Researcher: The target is a type II toxin-antitoxin system RelE/ParE family toxin from Bacteroidota, possibly one domain of it: MAKEIIWSKRALKDRFQILEYWINRNQSSSFSKKLDLIFLQKIKLLSLYPHIGKKTNFDSIRIKVVNNYLIFYEISETHIYILSIKDGRQNPMEFKNI

The starting binder is this nanobody: EVQLVESGGGLVQAGGSLRLSCAASGSDLADYPNRWYRQAPGKQRELVASISYAGTTKYVDSVKGRFTISRDNAENTLYLQMNSLKPEDTAVYYCWDFQGFISSPDYWGQGTQVTVSS

Predicted structure:
Amino acid sequence: MAKEIIWSKRALKDRFQILEYWINRNQSSSFSKKLDLIFLQKIKLLSLYPHIGKKTNFDSIRIKVVNNYLIFYEISETHIYILSIKDGRQNPMEFKNI
Amino acid sequence: EVQLVESGGGLVQAGGSLRLSCAASGSDLADYPNRWYRQAPGKQRELVASISYAGTTKYVDSVKGRFTISRDNAENTLYLQMNSLKPEDTAVYYCWDFQGFISSPDYWGQGTQVTVSS
């Protein structure tokens, strides 16, 4: 059964900060629109396939990698909680044990 | 700058109770996963209790029915109520916060020592 996707306040903030970063860097919304569609598409898949992300040392919390971004999410019986989106290039070794 | 300060440990006789506190700064505990871990001498750090984003609590079997994890979002504080303490519960107790982990993945506080005498 498909789980409901819920965005945490932090994850929404991360998402829009990432999109704003690319708009400002590129002086265009083109890449941010494409990136956001990919985020939403990949996150939608988690509702059907919750365990496709990488395991972490913290049971029920997983990471889905999208365009070098790390999407942290928690699986419950009925929901997928999107907890945070981090740029995987900034501190890749710190999350390696996840 | 994330900081987690554990407190409330001490020396207590078997069967006694303690309440541990974890005060967070530079991080918001509200509505995010939080956990308590413990580490006995010569052993690996192990999970004790967790509270999920949605508030669902889980416990390792050895502490079920004796320990209760909770948090106070207004005080930004995580708690572990420990009842019916056993010598096997002797350890340094550490809190874990998801948002603190995201900011500083290798960070741990100093912990708080719990010593249960028979």
């Amino acid at each position: 059964m498909a789980k409901e996707i819920i965005w945490s306040k932090r994850a929404l903030k991360d998402r829009f900060q990432i999109l704003e970063y690319w708009i400002n860097r590129n002086q265009s919304s083109s890449f941010s629109k494409k990136l956001d569609l990919i985020f939403l598409q990949k996150i939608k898949l988690l509702s059907l396939y919750p365990h496709i992300g990488k395991k972490t040392n913290f049971d029920s919390i997983r990471i889905k990698v999208v365009n070098n971004y790390l999407i942290f999410y928690e699986i419950s019986e009925t929901h997928i909680y999107i907890l945070s989106i981090k740029d995987g290039r900034q501190n890749p070794m710190e999350f390696k044990n996840i | 700058e994330v900081q987690l300060v554990e407190s409330g440990g001490g020396l207590v006789q078997a069967g006694g109770s303690l309440r541990l506190s974890c005060a967070a700064s530079g991080s918001d505990l509200a509505d995010y996963p939080n956990r308590w871990y413990r580490q006995a001498p010569g052993k690996q750090r192990e999970l004790v209790a967790s509270i999920s984003y949605a508030g669902t609590t889980k416990y390792v079997d050895s502490v079920k029915g004796r320990f209760t994890i909770s948090r106070d979002n207004a005080e930004n504080t995580l708690y572990l109520q420990m009842n019916s303490l056993k010598p096997e519960d002797t350890a340094v107790y550490y809190c874990w916060d998801f948002q603190g982990f995201i900011s500083s993945p290798d960070y741990w506080g100093q912990g708080t020592q719990v010593t249960v005498s028979s």

How does it sit?

Modeller: Numbering each chain sequentially, with no antibody scheme, CDR1's P33, CDR2's Y53 and A54, and CDR3's F98 and I102 cover target strands carrying I61, F72, Y81 and L83. Binder R35, Y37, W96 and F101 gather around the target's loop residue F58. Binder Y32 and Q99 hydrogen-bond to R10 on a target helix, while binder P105 rests against the target's helical E94 and F95. The structures and outcomes here, however believable, are computed and not measured.

Researcher: With that design as the baseline, what does P33R in CDR1 do?

Modeller: The mutant underperforms in silico. The proline lies against target I61 and L83, whereas the arginine version has no reliable placement. A long, charged side chain probably suits that hydrophobic spot poorly.

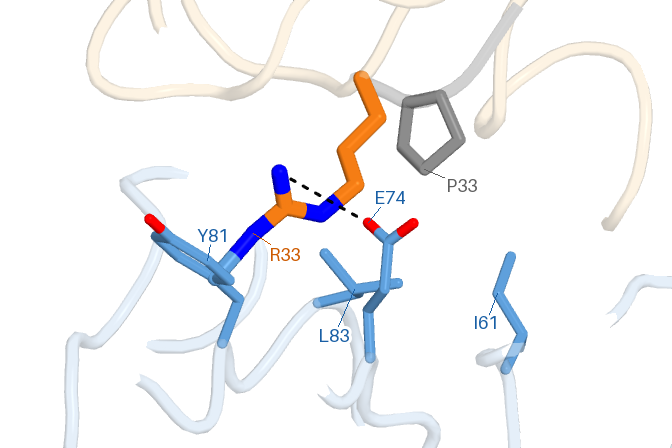
P33R near target I61, E74, Y81 and L83, with the old side chain gray, the new one orange and target residues blue. Throughout, dashed lines are the polar contacts of just the one model drawn; the text follows the consensus of the predictions, so the two can differ.

Researcher: What about F98M in CDR3?

Modeller: In silico, it underperforms the baseline. The phenylalanine touches target F72, L83 and S84, and with methionine the binding mode becomes uncertain. Both are hydrophobic, so that property alone seems insufficient here.

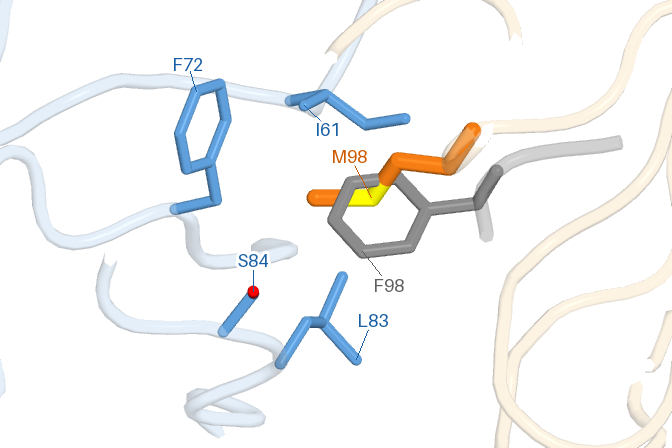
F98M with target I61, F72, L83 and S84.

Researcher: And both positions together, as P33H/F98L?

Modeller: The pair underperforms in silico. It alters two neighbours of target L83 at once, and no dependable pose emerges. Neither swap can be judged individually from this mutant.

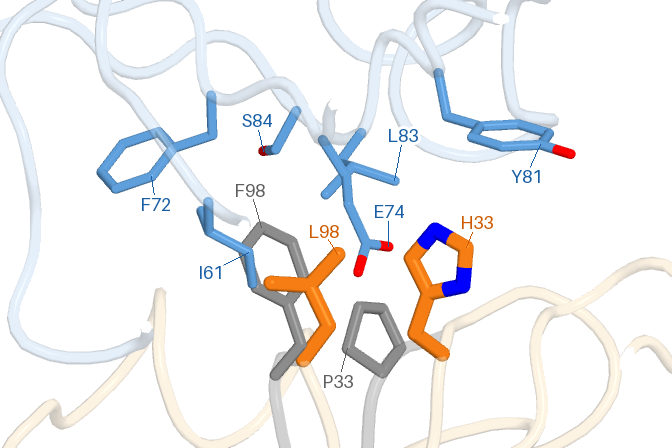
P33H/F98L amid target I61, F72, E74 and L83.

Researcher: How does S52Y fare in CDR2?

Modeller: Tyrosine underperforms serine in silico. The serine only grazes target E74, and the mutant cannot be placed with confidence. A large ring may not fit there, so a light contact need not mean spare room.

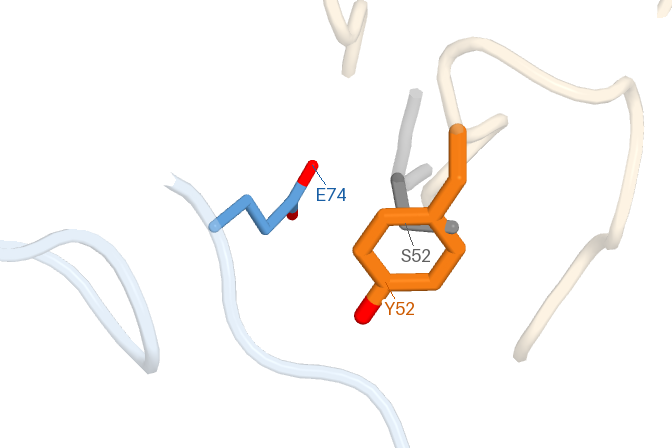
S52Y beside target E74.

Researcher: What happens with F98Q?

Modeller: This one underperforms in silico too. Phenylalanine's contacts with target F72, L83 and S84 give way to an unresolved interface. Burying a polar amide among mostly nonpolar groups is a likely cost.

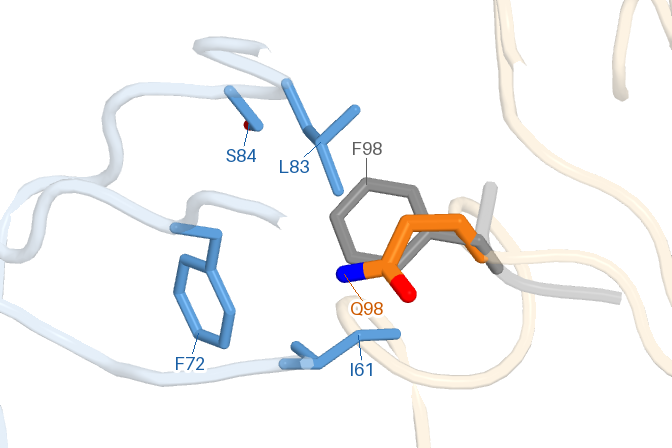
F98Q facing target I61, F72, L83 and S84.

Researcher: How about P33W?

Modeller: It underperforms in silico. Tryptophan offers plenty of nonpolar surface, yet no trustworthy arrangement replaces the proline's fit against target I61 and L83. Its bulk could be the obstacle, or the loss of proline's backbone constraint.

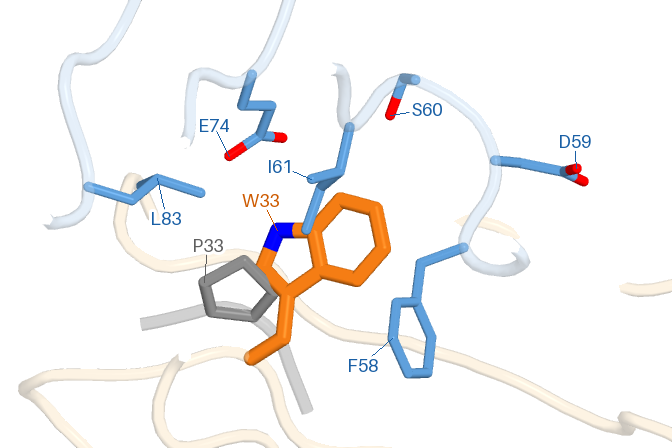
P33W with target F58, D59, I61, E74 and L83.

Researcher: What comes of Y32I/P33S, adjacent swaps in CDR1?

Modeller: Together they underperform in silico. In the baseline, Y32 lies against target S8 and R10, hydrogen-bonding to S8 and the R10 backbone, while P33 meets target I61 and L83. The mutant's pose is uncertain, and either swap could be responsible.

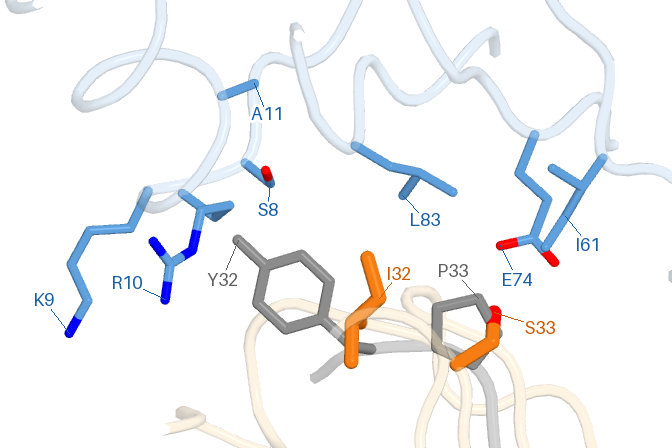
Y32I/P33S near target S8, R10, I61 and L83.

Researcher: And P33I?

Modeller: Isoleucine underperforms proline in silico. It should be chemically at home beside target I61 and L83, but it yields no convincing pose. That suggests proline's compact ring, which restricts the loop's backbone, matters beyond its hydrophobicity.

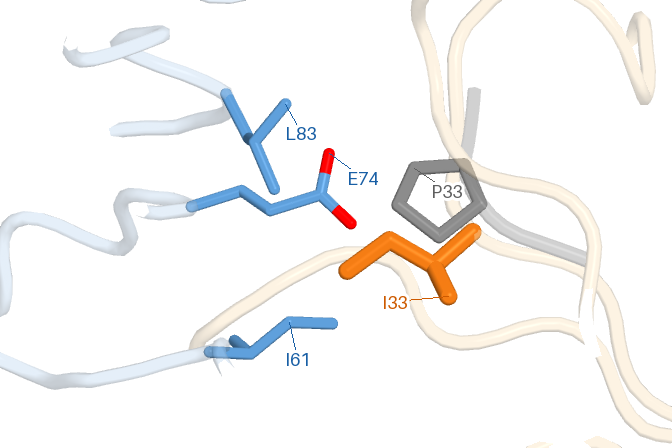
P33I laid onto the baseline's pose, with target I61, E74 and L83.

Researcher: What does P33S do by itself?

Modeller: Alone, it also underperforms in silico. Serine is small, yet the fit against target I61 and L83 again gives way to an uncertain pose, so crowding cannot be the whole explanation at this position. Since P33S is enough to do this, the earlier pair tells us little about Y32I.

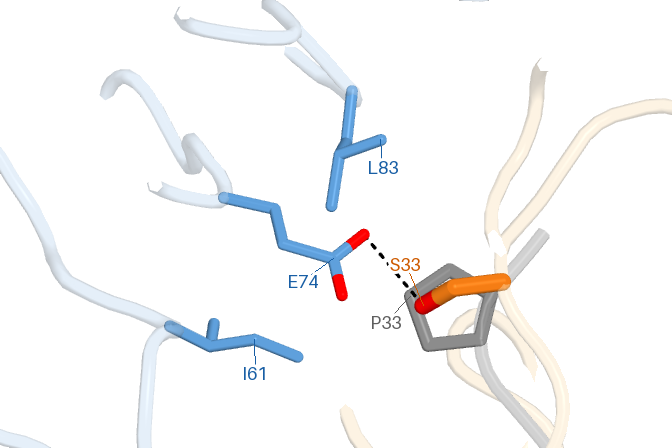
P33S next to target I61, E74 and L83.

Researcher: Where does Y32N come out?

Modeller: It outperforms the baseline in silico by a wide margin. Asparagine gives up tyrosine's packing and its bond to target S8, but hydrogen-bonds to target R10, and the nanobody shifts. Binder D31 gains a salt bridge to target K9, binder R35 bonds to target S60, and binder P33 trades target I61 for E74. Binder F101 and I102 lose their packing against target F58 and K86, respectively. My inference is that the smaller residue lets the whole binder settle differently. Y32N joins the baseline.

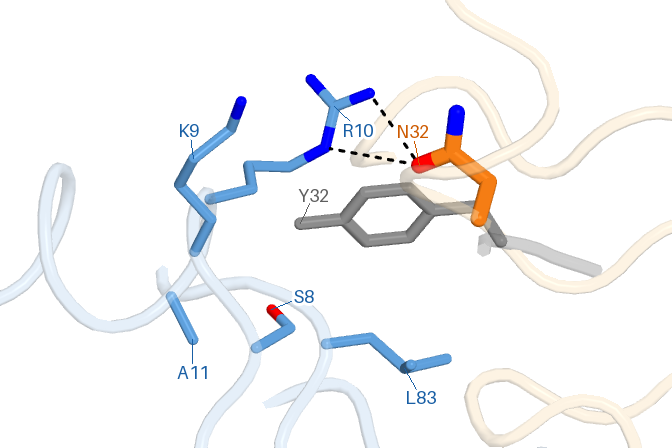
Y32N with target S8, K9, R10 and L83.

Researcher: On that baseline, what does I102F do in CDR3?

Modeller: The mutant underperforms badly in silico. Isoleucine now nestles among target T56, F58 and F72, while phenylalanine leaves the complex without a credible pose. Despite the aromatic neighbours, the space may suit a branched side chain better than a broad ring.

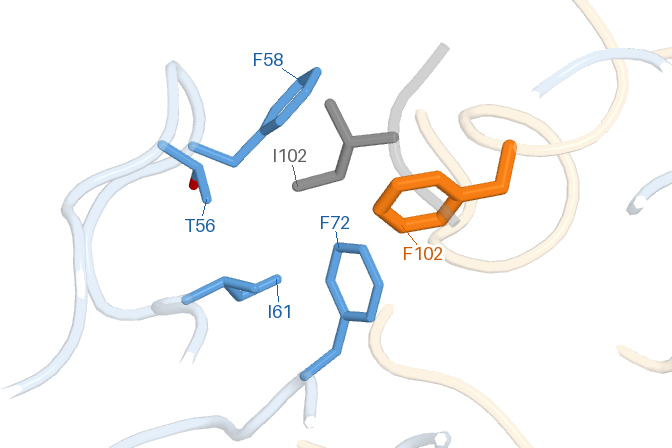
I102F superposed on the baseline's pose, with target T56, F58, I61 and F72.

Researcher: And P33D?

Modeller: In silico, aspartate underperforms by a large margin. The proline now touches target E74 and L83, and the mutant has no reliable placement. Besides removing the ring, this swap would put a negative charge near E74, which plausibly adds repulsion.

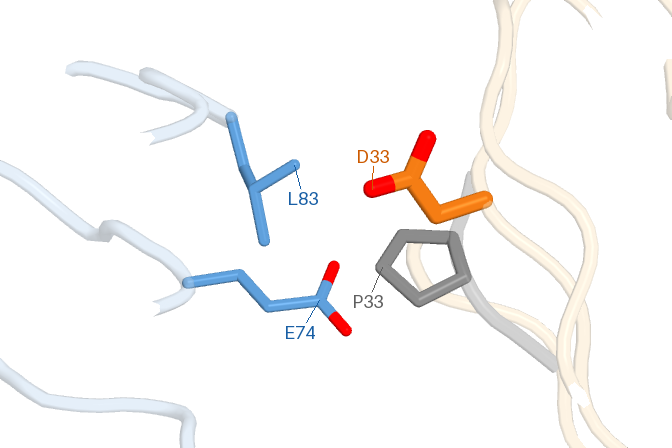
P33D beside target E74 and L83.

Researcher: What about Y53F/F101W, in CDR2 and CDR3?

Modeller: That combination outperforms the baseline in silico. Binder Y53 lies against target S8 and Y81 and hydrogen-bonds to E74 and the K9 backbone. Phenylalanine loses those bonds but spreads across target I6, W7, S8, Y81 and L83. At binder position 101, phenylalanine touches target F95 and K96, whereas tryptophan reaches F72, K86, N91 and F95.

Elsewhere, binder R35 trades its bond to target S60 for a salt bridge with E74, and binder S52 meets target Y81. Binder D31 loses its bridge to target K9, and binder P33 leaves target E74. Broader nonpolar packing may explain the gain, though the credit cannot be divided. Both swaps are kept.

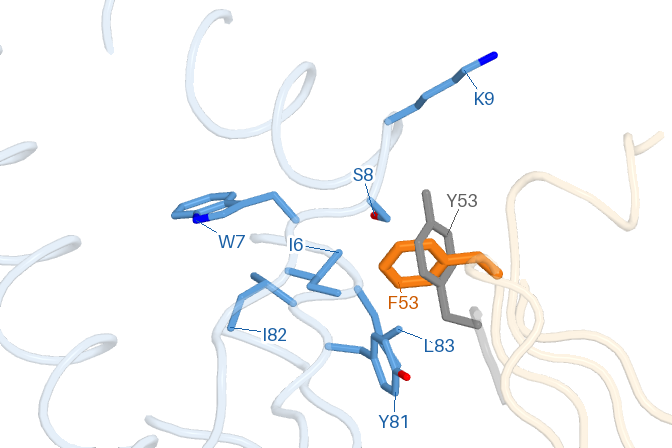
The Y53F swap with target I6, W7, S8, Y81 and L83.

Researcher: How does R35N in CDR1 compare?

Modeller: It underperforms heavily in silico. Arginine hydrogen-bonds to the target's D59 backbone, leans on I61 and forms the salt bridge with E74. Asparagine makes no lasting contact, and a new touch between binder L47 and target D59 does not compensate. The shorter, neutral side chain apparently cannot reach this acidic region.

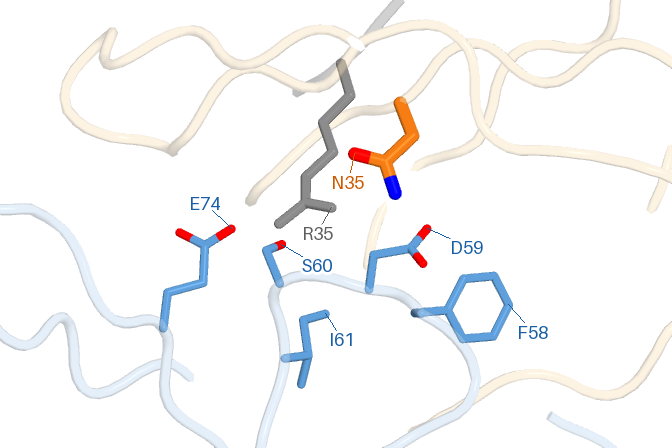
R35N with target F58, D59, I61 and E74.

Researcher: What does F98L do on the current baseline?

Modeller: Here leucine outperforms phenylalanine in silico. The ring's contacts with target F72, L83 and S84 become leucine contacts with I61 and L83, and the pose shifts. Binder D31 settles against target S8 and K9, bonding to the K9 backbone. Binder N32 loses its bond to target R10, and binder R35 releases target I61 and E74, so that salt bridge seems dispensable.

A compact, branched residue may fit these aliphatic neighbours better. The earlier P33H/F98L mutant lacked the proline and had a different background, either of which could have masked the benefit. F98L is carried forward.

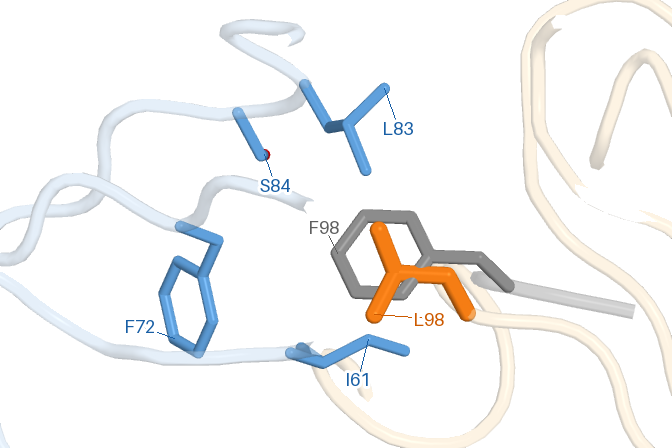
F98L among target I61, F72, L83 and S84.

Researcher: And S103N/D106N in CDR3?

Modeller: The mutant roughly matches the baseline in silico. Neither position contacts the target steadily before or after, which probably explains why even removing a charge matters so little. The swaps are not kept.

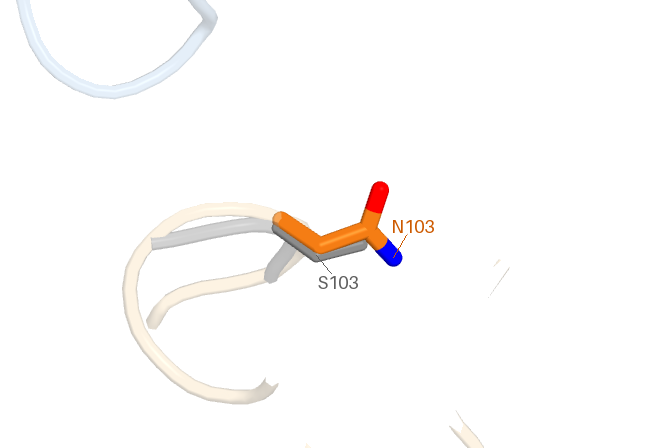
The S103N swap, with no target residue close enough to draw.

Researcher: What is the effect of L98I?

Modeller: Isoleucine underperforms leucine in silico. Both touch target I61 and L83, and binder F53 even gains contact with target I6, so the contacts do not explain the result. Branching closer to the backbone might alter the fit or the loop's shape.

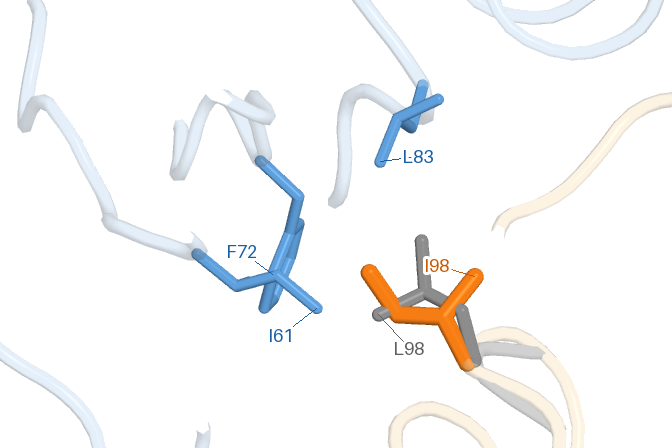
L98I with target I61, F72 and L83.

Researcher: How about F53M/L98V?

Modeller: This pair underperforms in silico. At binder position 53, methionine keeps target S8 and Y81 but loses phenylalanine's contact with L83 and its backbone hydrogen bond to E74. Valine, like leucine, touches target I61 and L83. Thinner coverage of the strands is a possible cause, but neither swap is isolated.

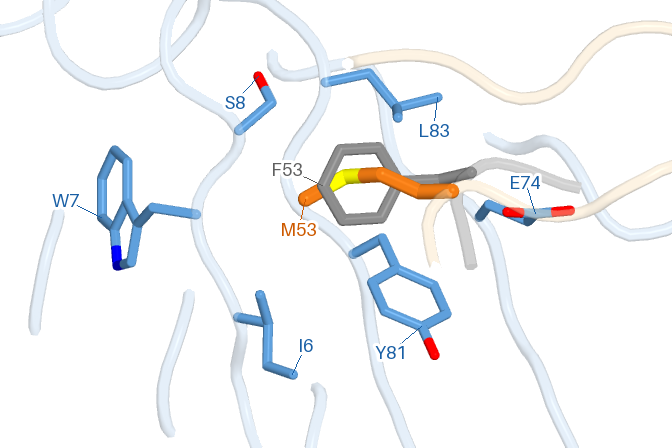
The F53M swap near target S8, E74, Y81 and L83.

Researcher: And D31L/F53S, in CDR1 and CDR2?

Modeller: In silico, the mutant falls far short, underperforming the baseline. Binder D31 rests against target S8 and K9 and bonds to the backbone of K9 and R10, while binder F53 covers target S8, Y81 and L83. With both replaced, no dependable pose remains. Leucine's side chain cannot hydrogen-bond and serine offers little nonpolar surface, so either change could contribute.

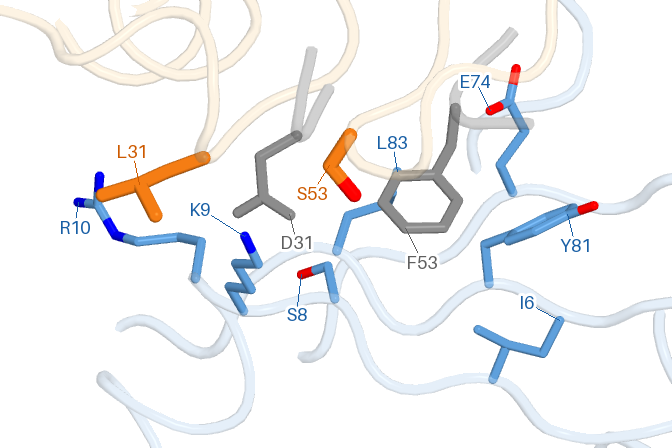
D31L/F53S with target S8, K9, R10, Y81 and L83.

Researcher: Which design comes out best overall?

Modeller: The one carrying Y32N/Y53F/F98L/F101W, which far outperforms the start in silico and has a confidently predicted interface: EVQLVESGGGLVQAGGSLRLSCAASGSDLADNPNRWYRQAPGKQRELVASISFAGTTKYVDSVKGRFTISRDNAENTLYLQMNSLKPEDTAVYYCWDLQGWISSPDYWGQGTQVTVSS

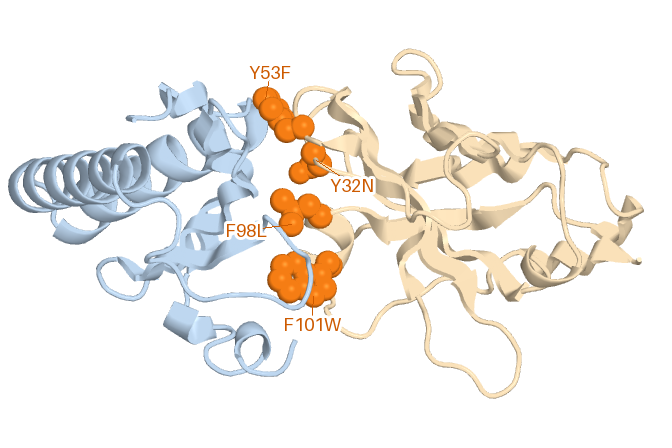
The whole final complex, with the target pale blue, the binder pale orange and side chains that differ from the start as orange spheres.

Researcher: So what does this target want from a binder?

Modeller: The predictions favor closely fitted nonpolar residues over the target's strands. Binder P33 and L98 share target I61 and L83, binder F53 covers target Y81 and L83, and binder I102 meets target F72 and K86. Binder W101 spans target T56, F58, F72, F95 and I98, although its benefit appears only jointly with F53. Binder Y37 and W96 also hold target F58.

Around that core, the predictions favor polar partners. Binder D28 forms a salt bridge with target K9, binder D31 bonds to the target's K9 and R10 backbone, and binder Q99 bonds to target R10. Binder R35 supplies the long side chain that reaches the target's D59 backbone. At binder position 32, asparagine is preferred to tyrosine, perhaps for the room it leaves, since its own hydrogen bond does not persist.

On the binder, the predictions argue against replacing P33, shortening R35, or putting tyrosine at 52 or phenylalanine at 102. At 98 they favor leucine over phenylalanine and isoleucine, and disfavor methionine and glutamine in the starting background. Across this surface, predicted binding seems to depend on side-chain shape as much as on hydrophobicity.